Mutating a Helical Minibinder Against Carp Tensin 3

The surface covered by this binder was a largely nonpolar patch, formed by short stretches of helix and their adjoining loops, with a few polar side chains among them. It belonged to tensin 3, tandem duplicate 1, from the carp Cyprinus carpio, and the sequence used may represent a single domain.

Target sequence: MAEESEFDLDYITERIIGISFHQSCTEQTYQHNLHSITQMLQSKHADRYMVINLTERSDDLSRMNHRVVDLGWPERHAPSLHLLCSVCKNMDRWLRAYSENVLLLHCKGCKDRVGVVISSYIQLANVSTSDEHALDLYSMKKFCRDKMVNLMTPSQKR

Starting binder, 64 residues: MSEIEKEILEAIEEADEEAQEFFRNLLKKILNSGLSEDSKEELKAGLLNFVRFYLFVAKIYSNQ

A model of the two together, with the target as the first chain:
């Protein structure tokens, strides 16, 4: 049923996955889809994935997954620069620790936060003197180009 | 001071105090690096884009 329309799942790179659950998603639908996504992650990536939660703490998320980082990003607030740098540091450390490590960016009720985080990661990489993960950066830039257009031109404000 | 450095500093002034400190330190790091002048110019362009991106994100949330 509407489970496919209740969340968006994107492989932003082969190792970075974005999941955004729509605000209309019921708790039962969230639990069901989260369980299915967790099973898929374990099947494809075994124990080599980490979840970064971009929204309020979720008991279901923490119960189903052993590696969850909660950022404390307040509802309806812009991220501080400190928060953006912290999430990017966590992402970079995990991805560099092992080439098969995978990252899941989880959003519940906020459609724009995945794009903000990926764009921030690209911006920090662009000011770095190190040029690692060139293929991942290309894919992330392409993803964020599309997402930045959506951020700039909300449907009601064109 | 170069033209792009002036643009960066002007953009930084629009950010919150914590972000200003972060961006100014990043600019200092670029200027004090042992990199070529061409590489420094590339990084400065990236920094300007990063500052503008940060300001854009802050603006989106303030409109909600």
């Amino acid at each position: 049923m509407a489970e496919e329309s209740e969340f968006d799942l994107d492989y932003i790179t082969e190792r970075i996955i974005g999941i955004s659950f729509h605000q209309s998603c019921t708790e039962q639908t969230y639990q069901h889809n989260l369980h299915s996504i967790t099973q898929m992650l374990q099947s494809k990536h075994a124990d080599r994935y980490m979840v970064i939660n971009l929204t309020e703490r979720s008991d279901d998320l923490s119960r189903m997954n052993h590696r969850v980082v909660d950022l404390g990003w307040p509802e309806r607030h812009a991220p501080s620069l400190h928060l953006l740098c912290s999430v990017c540091k966590n992402m970079d450390r995990w991805l560099r620790a092992y080439s098969e490590n995978v990252l899941l960016l989880h959003c519940k009720g906020c459609k724009d936060r995945v794009g903000v985080v990926i764009s921030s990661y690209i911006q920090l990489a662009n000011v770095s003197t190190s040029d690692e993960h060139a293929l991942d950066l290309y894919s992330m830039k392409k993803f964020c180009r599309d997402k930045m257009v959506n951020l700039m031109t909300p449907s009601q404000k064109r | 001071m170069s033209e792009i450095e002036k643009e960066i500093l002007e953009a930084i002034e629009e950010a919150d105090e914590e972000a200003q400190e972060f961006f100014r330190n990043l600019l200092k790091k670029i200027l004090n690096s042992g990199l070529s002048e061409d590489s420094k110019e590339e990084l400065k362009a990236g920094l300007l884009n990063f500052v503008r991106f940060y300001l854009f994100v802050a603006k989106i949330y303030s409109n909600q």

The binder approached with its second and third helices. Its Ala19, Phe22, Phe23, Phe50 and Tyr54 surrounded the target's Leu81, while other side chains reached toward the target's Val127 and the loop around Pro79. Every structure and every effect on binding described here came from computation rather than experiment. Each design was made from, and compared with, the best one so far, called the baseline. Mutations always refer to the binder.

Design 1. Following F22L and F50H, the complex was predicted to be far less stable. Binder Phe22 had rested on target Leu81 and Cys85, and Phe50 on Leu81, Gln123 and Leu124. The mutant could not be placed reliably, so its contacts were unknown. A smaller side chain and a more polar ring probably covered this nonpolar patch poorly, though their effects could not be separated.

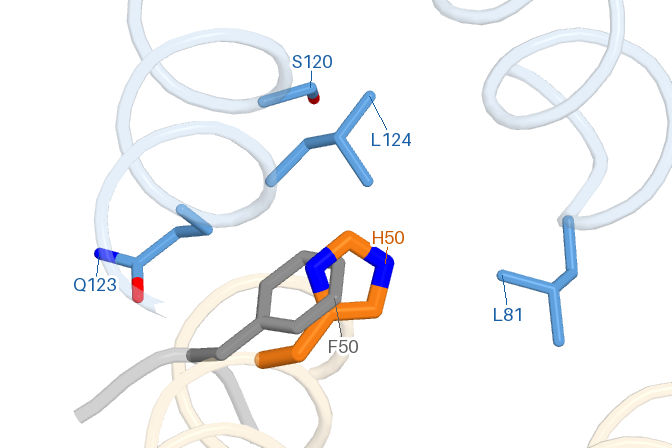
F50H near target Leu81, Ser120, Gln123 and Leu124, with the old side chain in gray, the new in orange and target residues in blue. The close-ups each come from a single predicted structure, whose polar contacts are dashed; some don't hold up in repeat predictions, and the text doesn't count them.

Design 2. The predicted effect of F53N and F56E on binding, judged against the baseline, was a reduction. In the third helix, Phe53 had lain across target Ser119, Ser120 and Gln123, and Phe56 against Met148 and Met152. No dependable arrangement emerged for the mutant. Exchanging two broad rings for an amide and an acid presumably sacrificed buried surface.

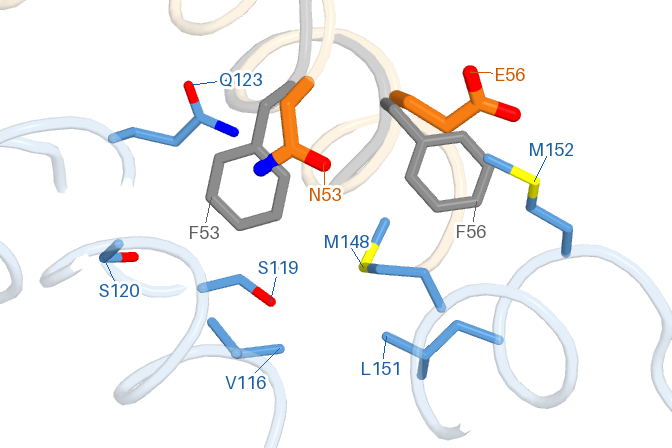
F53N and F56E, overlaid on the earlier design's pose, near target Ser119, Ser120, Gln123, Met148 and Met152.

Design 3. L26S with F53T greatly weakened predicted binding. Leu26 had touched target Val127 from the second helix, while Phe53 bore on the target's two serines and Gln123 from the third. The mutant's position was uncertain, but both short hydroxyl-bearing replacements were probably unable to fill the space left behind.

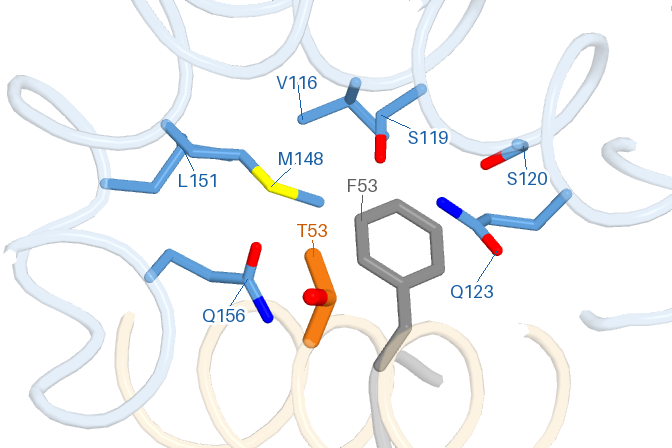
F53T near target Val116, Ser119, Ser120 and Gln123.

Design 4. The mutant carrying F23H and F53L looked, in the model, like a large step backward, and its placement remained unresolved. Histidine brought polarity to a position that had contacted target Leu81. Leucine kept position 53 nonpolar but lacked the flat face that had covered the target's serines. Either change could have been responsible.

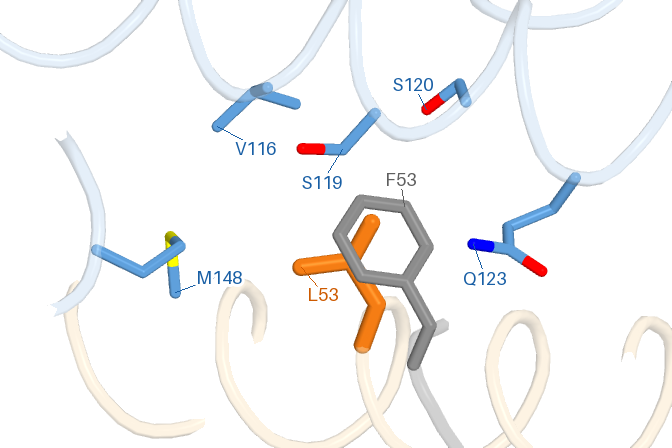
F53L near target Ser119, Ser120 and Gln123.

Design 5. When V57D was introduced into the baseline, predicted binding was severely weakened. Val57, in the third helix, had nestled against target Pro79 and Val116, and the mutant found no convincing fit. Neither neighbor could compensate a carboxylate for the loss of its surrounding water, a likely reason why this single mutation cost so much.

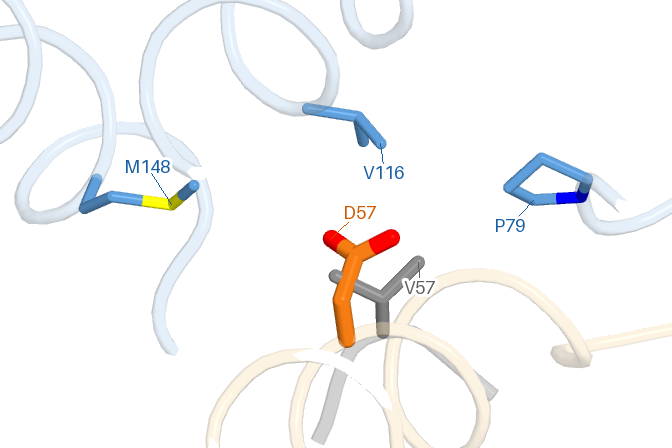
V57D near target Pro79, Val116 and Met148.

Design 6. The binder with E18Q and A19L was expected to bind less avidly than the baseline. Glu18 had made no lasting contact with the target, whereas the methyl group of Ala19 met target Leu81. Leucine may have crowded that spot, but without a trustworthy model of the complex, or either mutation alone, this remained conjecture.

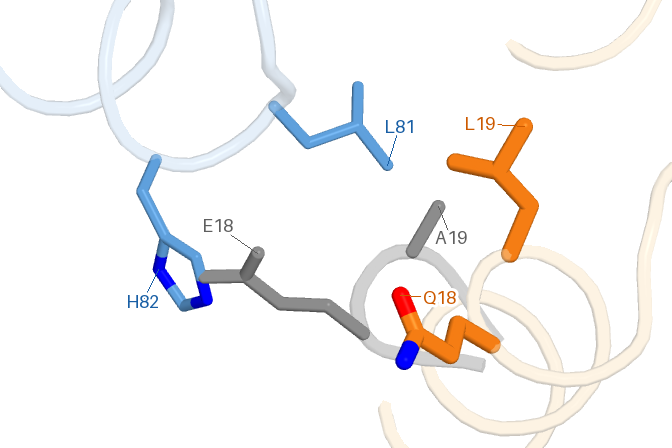
A19L and E18Q near target Leu81 and His82.

Design 7. Following Y54Q and F56D, the modelled complex was much less stable and had no well-defined geometry. Tyr54 had leaned on target Leu81, and Phe56 on Met148 and Met152. The third helix thus lost two aromatic rings and gained polar groups that were probably ill suited to those partners.

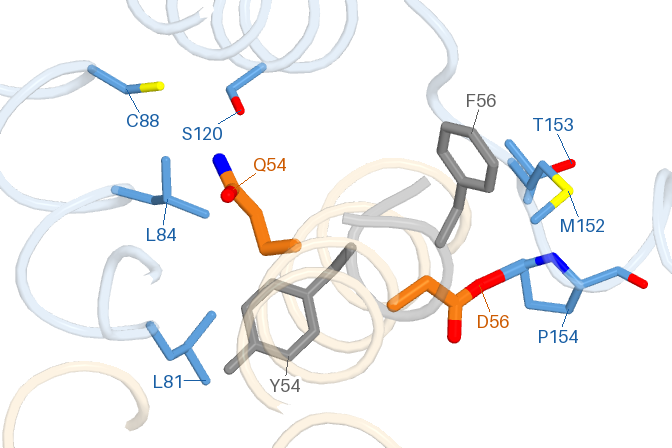
Y54Q and F56D near target Leu81, Leu84, Ser120 and Met152.

Design 8. The computed effect of F53E on binding was a sharp reduction. Here position 53 changed alone, and that sufficed to leave the binder without a reliable placement. Although target Ser119, Ser120 and Gln123 were polar, they apparently served as a packing surface for the ring, a role that a flexible, charged glutamate could not take over.

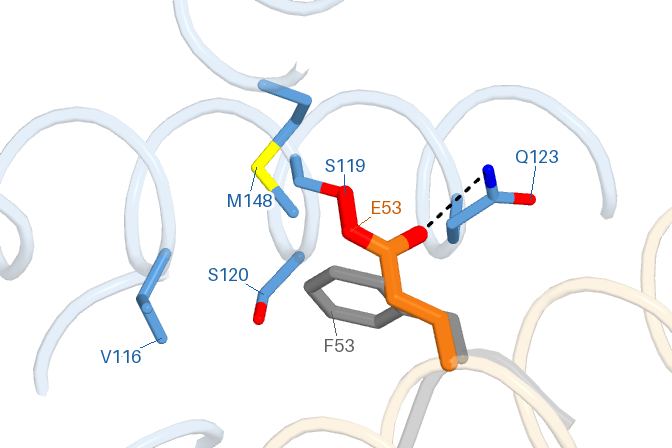
F53E near target Val116, Ser119, Ser120 and Gln123.

Design 9. I60A greatly strengthened predicted binding. Neither isoleucine nor alanine held a steady contact with the target from this position in the third helix, so direct contacts did not explain the gain. Elsewhere, the backbone of binder Phe50 acquired a hydrogen bond to target Gln123. Removing bulk may have let the helix settle more closely, and alanine also favors helix formation. This design became the baseline.

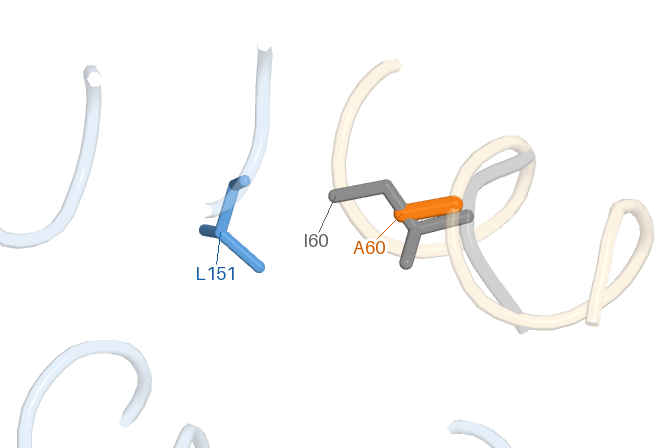
I60A near target Leu151.

Design 10. The N49H and Y61L mutant appeared to be a major step backward in predicted binding. Asn49 had only grazed target Gln123, but Tyr61 had lain along His77, Ala78 and Pro79 and formed a hydrogen bond to Asp112. The mutant's contacts could not be established. Loss of the tyrosine's ring and hydroxyl was the likelier cause, although it was not tested separately.

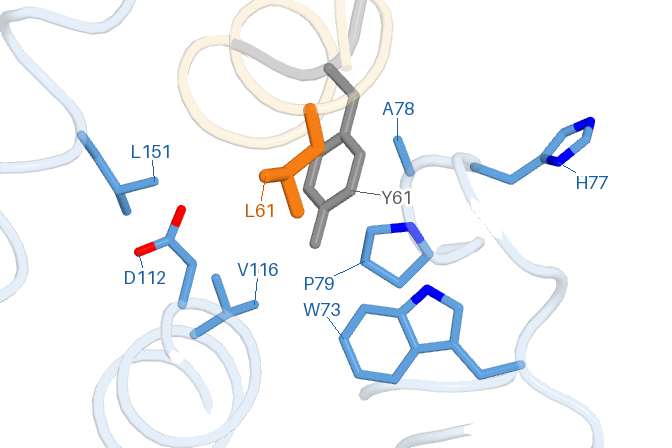
Y61L near target His77, Ala78, Pro79 and Asp112.

Design 11. When F56Q was introduced, predicted binding was left essentially unchanged. In the baseline, Phe56 pressed against target Met148, Leu151 and Met152. Glutamine merely brushed Leu151, Thr153 and Ser155, while binder Tyr61 picked up a contact with target Arg76. The ring at position 56 therefore seemed dispensable in this setting, but with no clear gain the mutation was not kept.

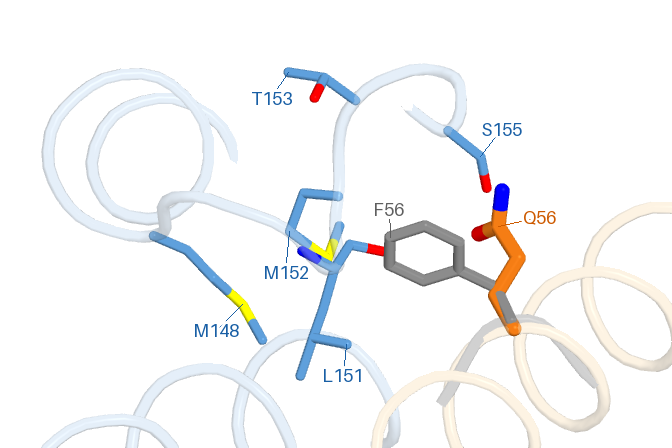
F56Q near target Met148, Leu151, Met152, Thr153 and Ser155.

Design 12. The binder with L26M and F56Q was expected to bind less tightly than the baseline. Methionine still reached target Val127, as leucine had, and Gln56 only skimmed Leu151. However, the hydrogen bond between the Phe50 backbone and target Gln123 disappeared. Since F56Q alone had been neutral, the loss pointed to L26M or to the combination, perhaps through a small shift of the helices.

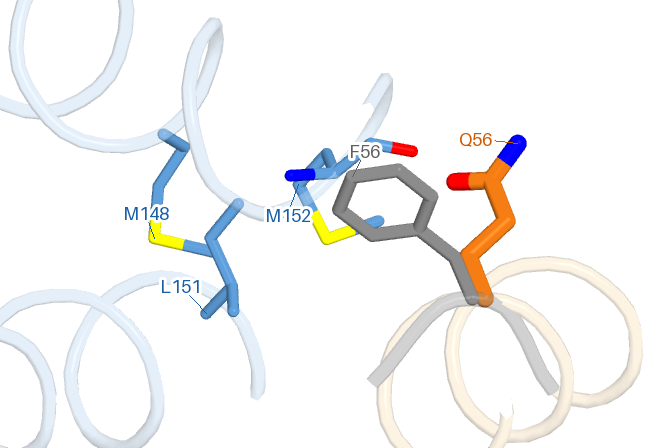
F56Q near target Met148, Leu151 and Met152.

Design 13. Following F23Q, the complex was computed to be far less stable, and the binder could not be positioned with confidence. Phe23 had contacted only Leu81 on the target, yet this one mutation was enough. Like the histidine of design 4, glutamine probably made a poor cover for that leucine, and it may also have loosened the binder's own core.

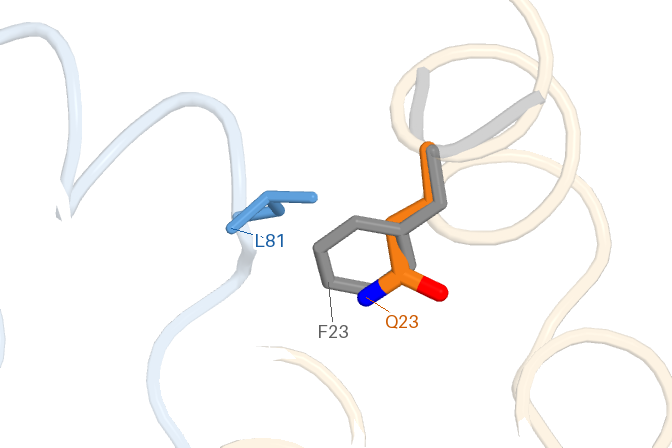
F23Q, overlaid on the earlier design's pose, near target Leu81.

Design 14. The predicted effect of L43K and A58V on binding was an improvement. Leu43 had touched target Val127. Lysine preserved that contact, extended to Ser128 and formed a hydrogen bond to its backbone, as suits a long hydrocarbon stem with a polar tip. Binder Ser33 also gained a contact with target Thr129. Val58, like the alanine before it, scarcely reached target Ala78. The contacts favored lysine as the explanation, but neither mutation was isolated. Both joined I60A in the new baseline.

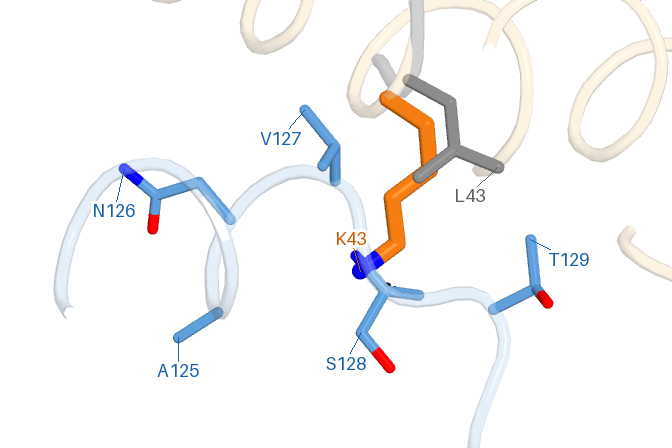
L43K near target Val127, Ser128 and Thr129.

Design 15. F50L weakened binding in the model. Leucine retained the contacts with target Gln123 and Leu124 but lost both the contact with Leu81 and the backbone hydrogen bond to Gln123. Nonpolar character alone was apparently insufficient, and the reach of phenylalanine seemed necessary to bridge the target's two helices.

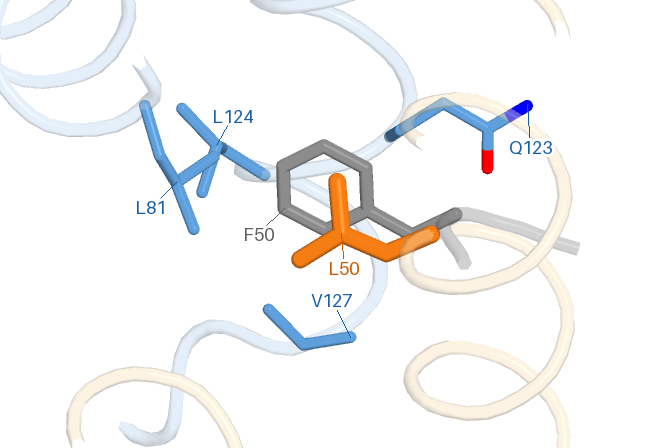
F50L near target Leu81, Gln123, Leu124 and Val127.

Design 16. The F22I mutant looked like an improvement in predicted binding. Isoleucine kept hold of target Leu81 and traded Cys85 for His82. Binder Leu26 lost touch with target Val127, but Tyr54 gained a contact with Ser80 and hydrogen bonds to the backbone of Pro79 and Leu81. The smaller side chain may have allowed the tyrosine to seat more closely. The leucine of design 1 offered no clean comparison, having come with F50H. F22I was added to the baseline.

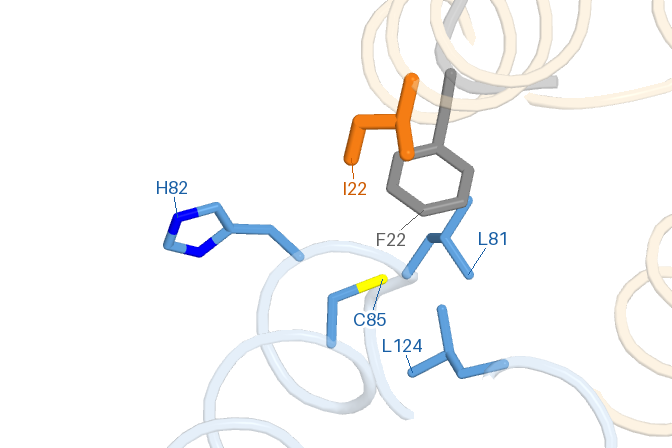
F22I near target Leu81, His82, Cys85 and Leu124.

Design 17. When E18R and A19M were introduced, predicted binding was greatly weakened. Glu18 had lightly touched target Ser80 and His82, whereas arginine made no persistent contact. Met19 still met target Leu81, and Phe56 gained a contact with Met152, but Tyr61 lost its hydrogen bond to target Asp112. As in design 6, extra bulk at position 19 may have displaced the binder, though the charge reversal could also have contributed.

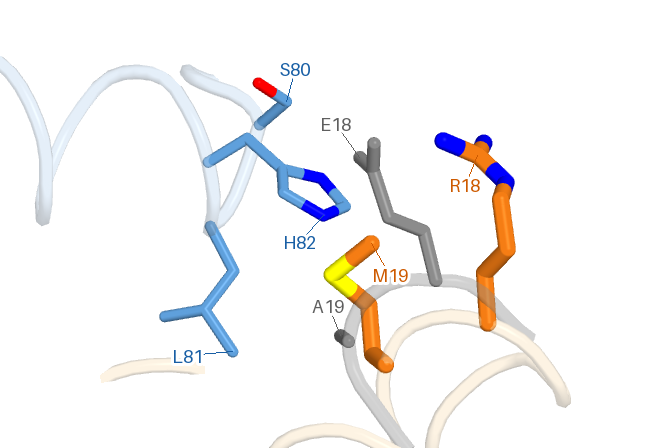
A19M and E18R near target Ser80, Leu81 and His82.

The best binder overall was design 16, which carried F22I, L43K, A58V and I60A. It had a confidently modelled interface and was predicted to bind far better than the starting design.

Final binder: MSEIEKEILEAIEEADEEAQEIFRNLLKKILNSGLSEDSKEEKKAGLLNFVRFYLFVVKAYSNQ

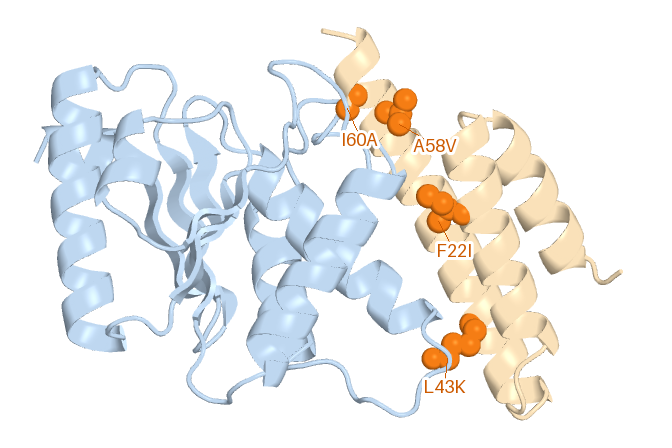
The final complex, with the target in pale blue, the binder in pale orange and the side chains that differ from the start as orange spheres.

The predictions favored a close nonpolar enclosure of target Leu81, with isoleucine at binder position 22, phenylalanine at 23 and 50, and, less certainly, a small residue at 19. They also favored phenylalanine at 53 over the target's serines and valine at 57 against Pro79 and Val116. Tyrosines at 54 and 61 combined packing with hydrogen bonds, to the target's backbone and to Asp112 respectively. Toward the edges, alanine was preferred to isoleucine at 60, lysine at 43 suited the Ser128 backbone when tested alongside Val58, and position 56 tolerated glutamine. The changes to avoid were acids at 53 or 57, polar residues at 23, a smaller side chain at 50 and, probably, added bulk at 19 or loss of either tyrosine.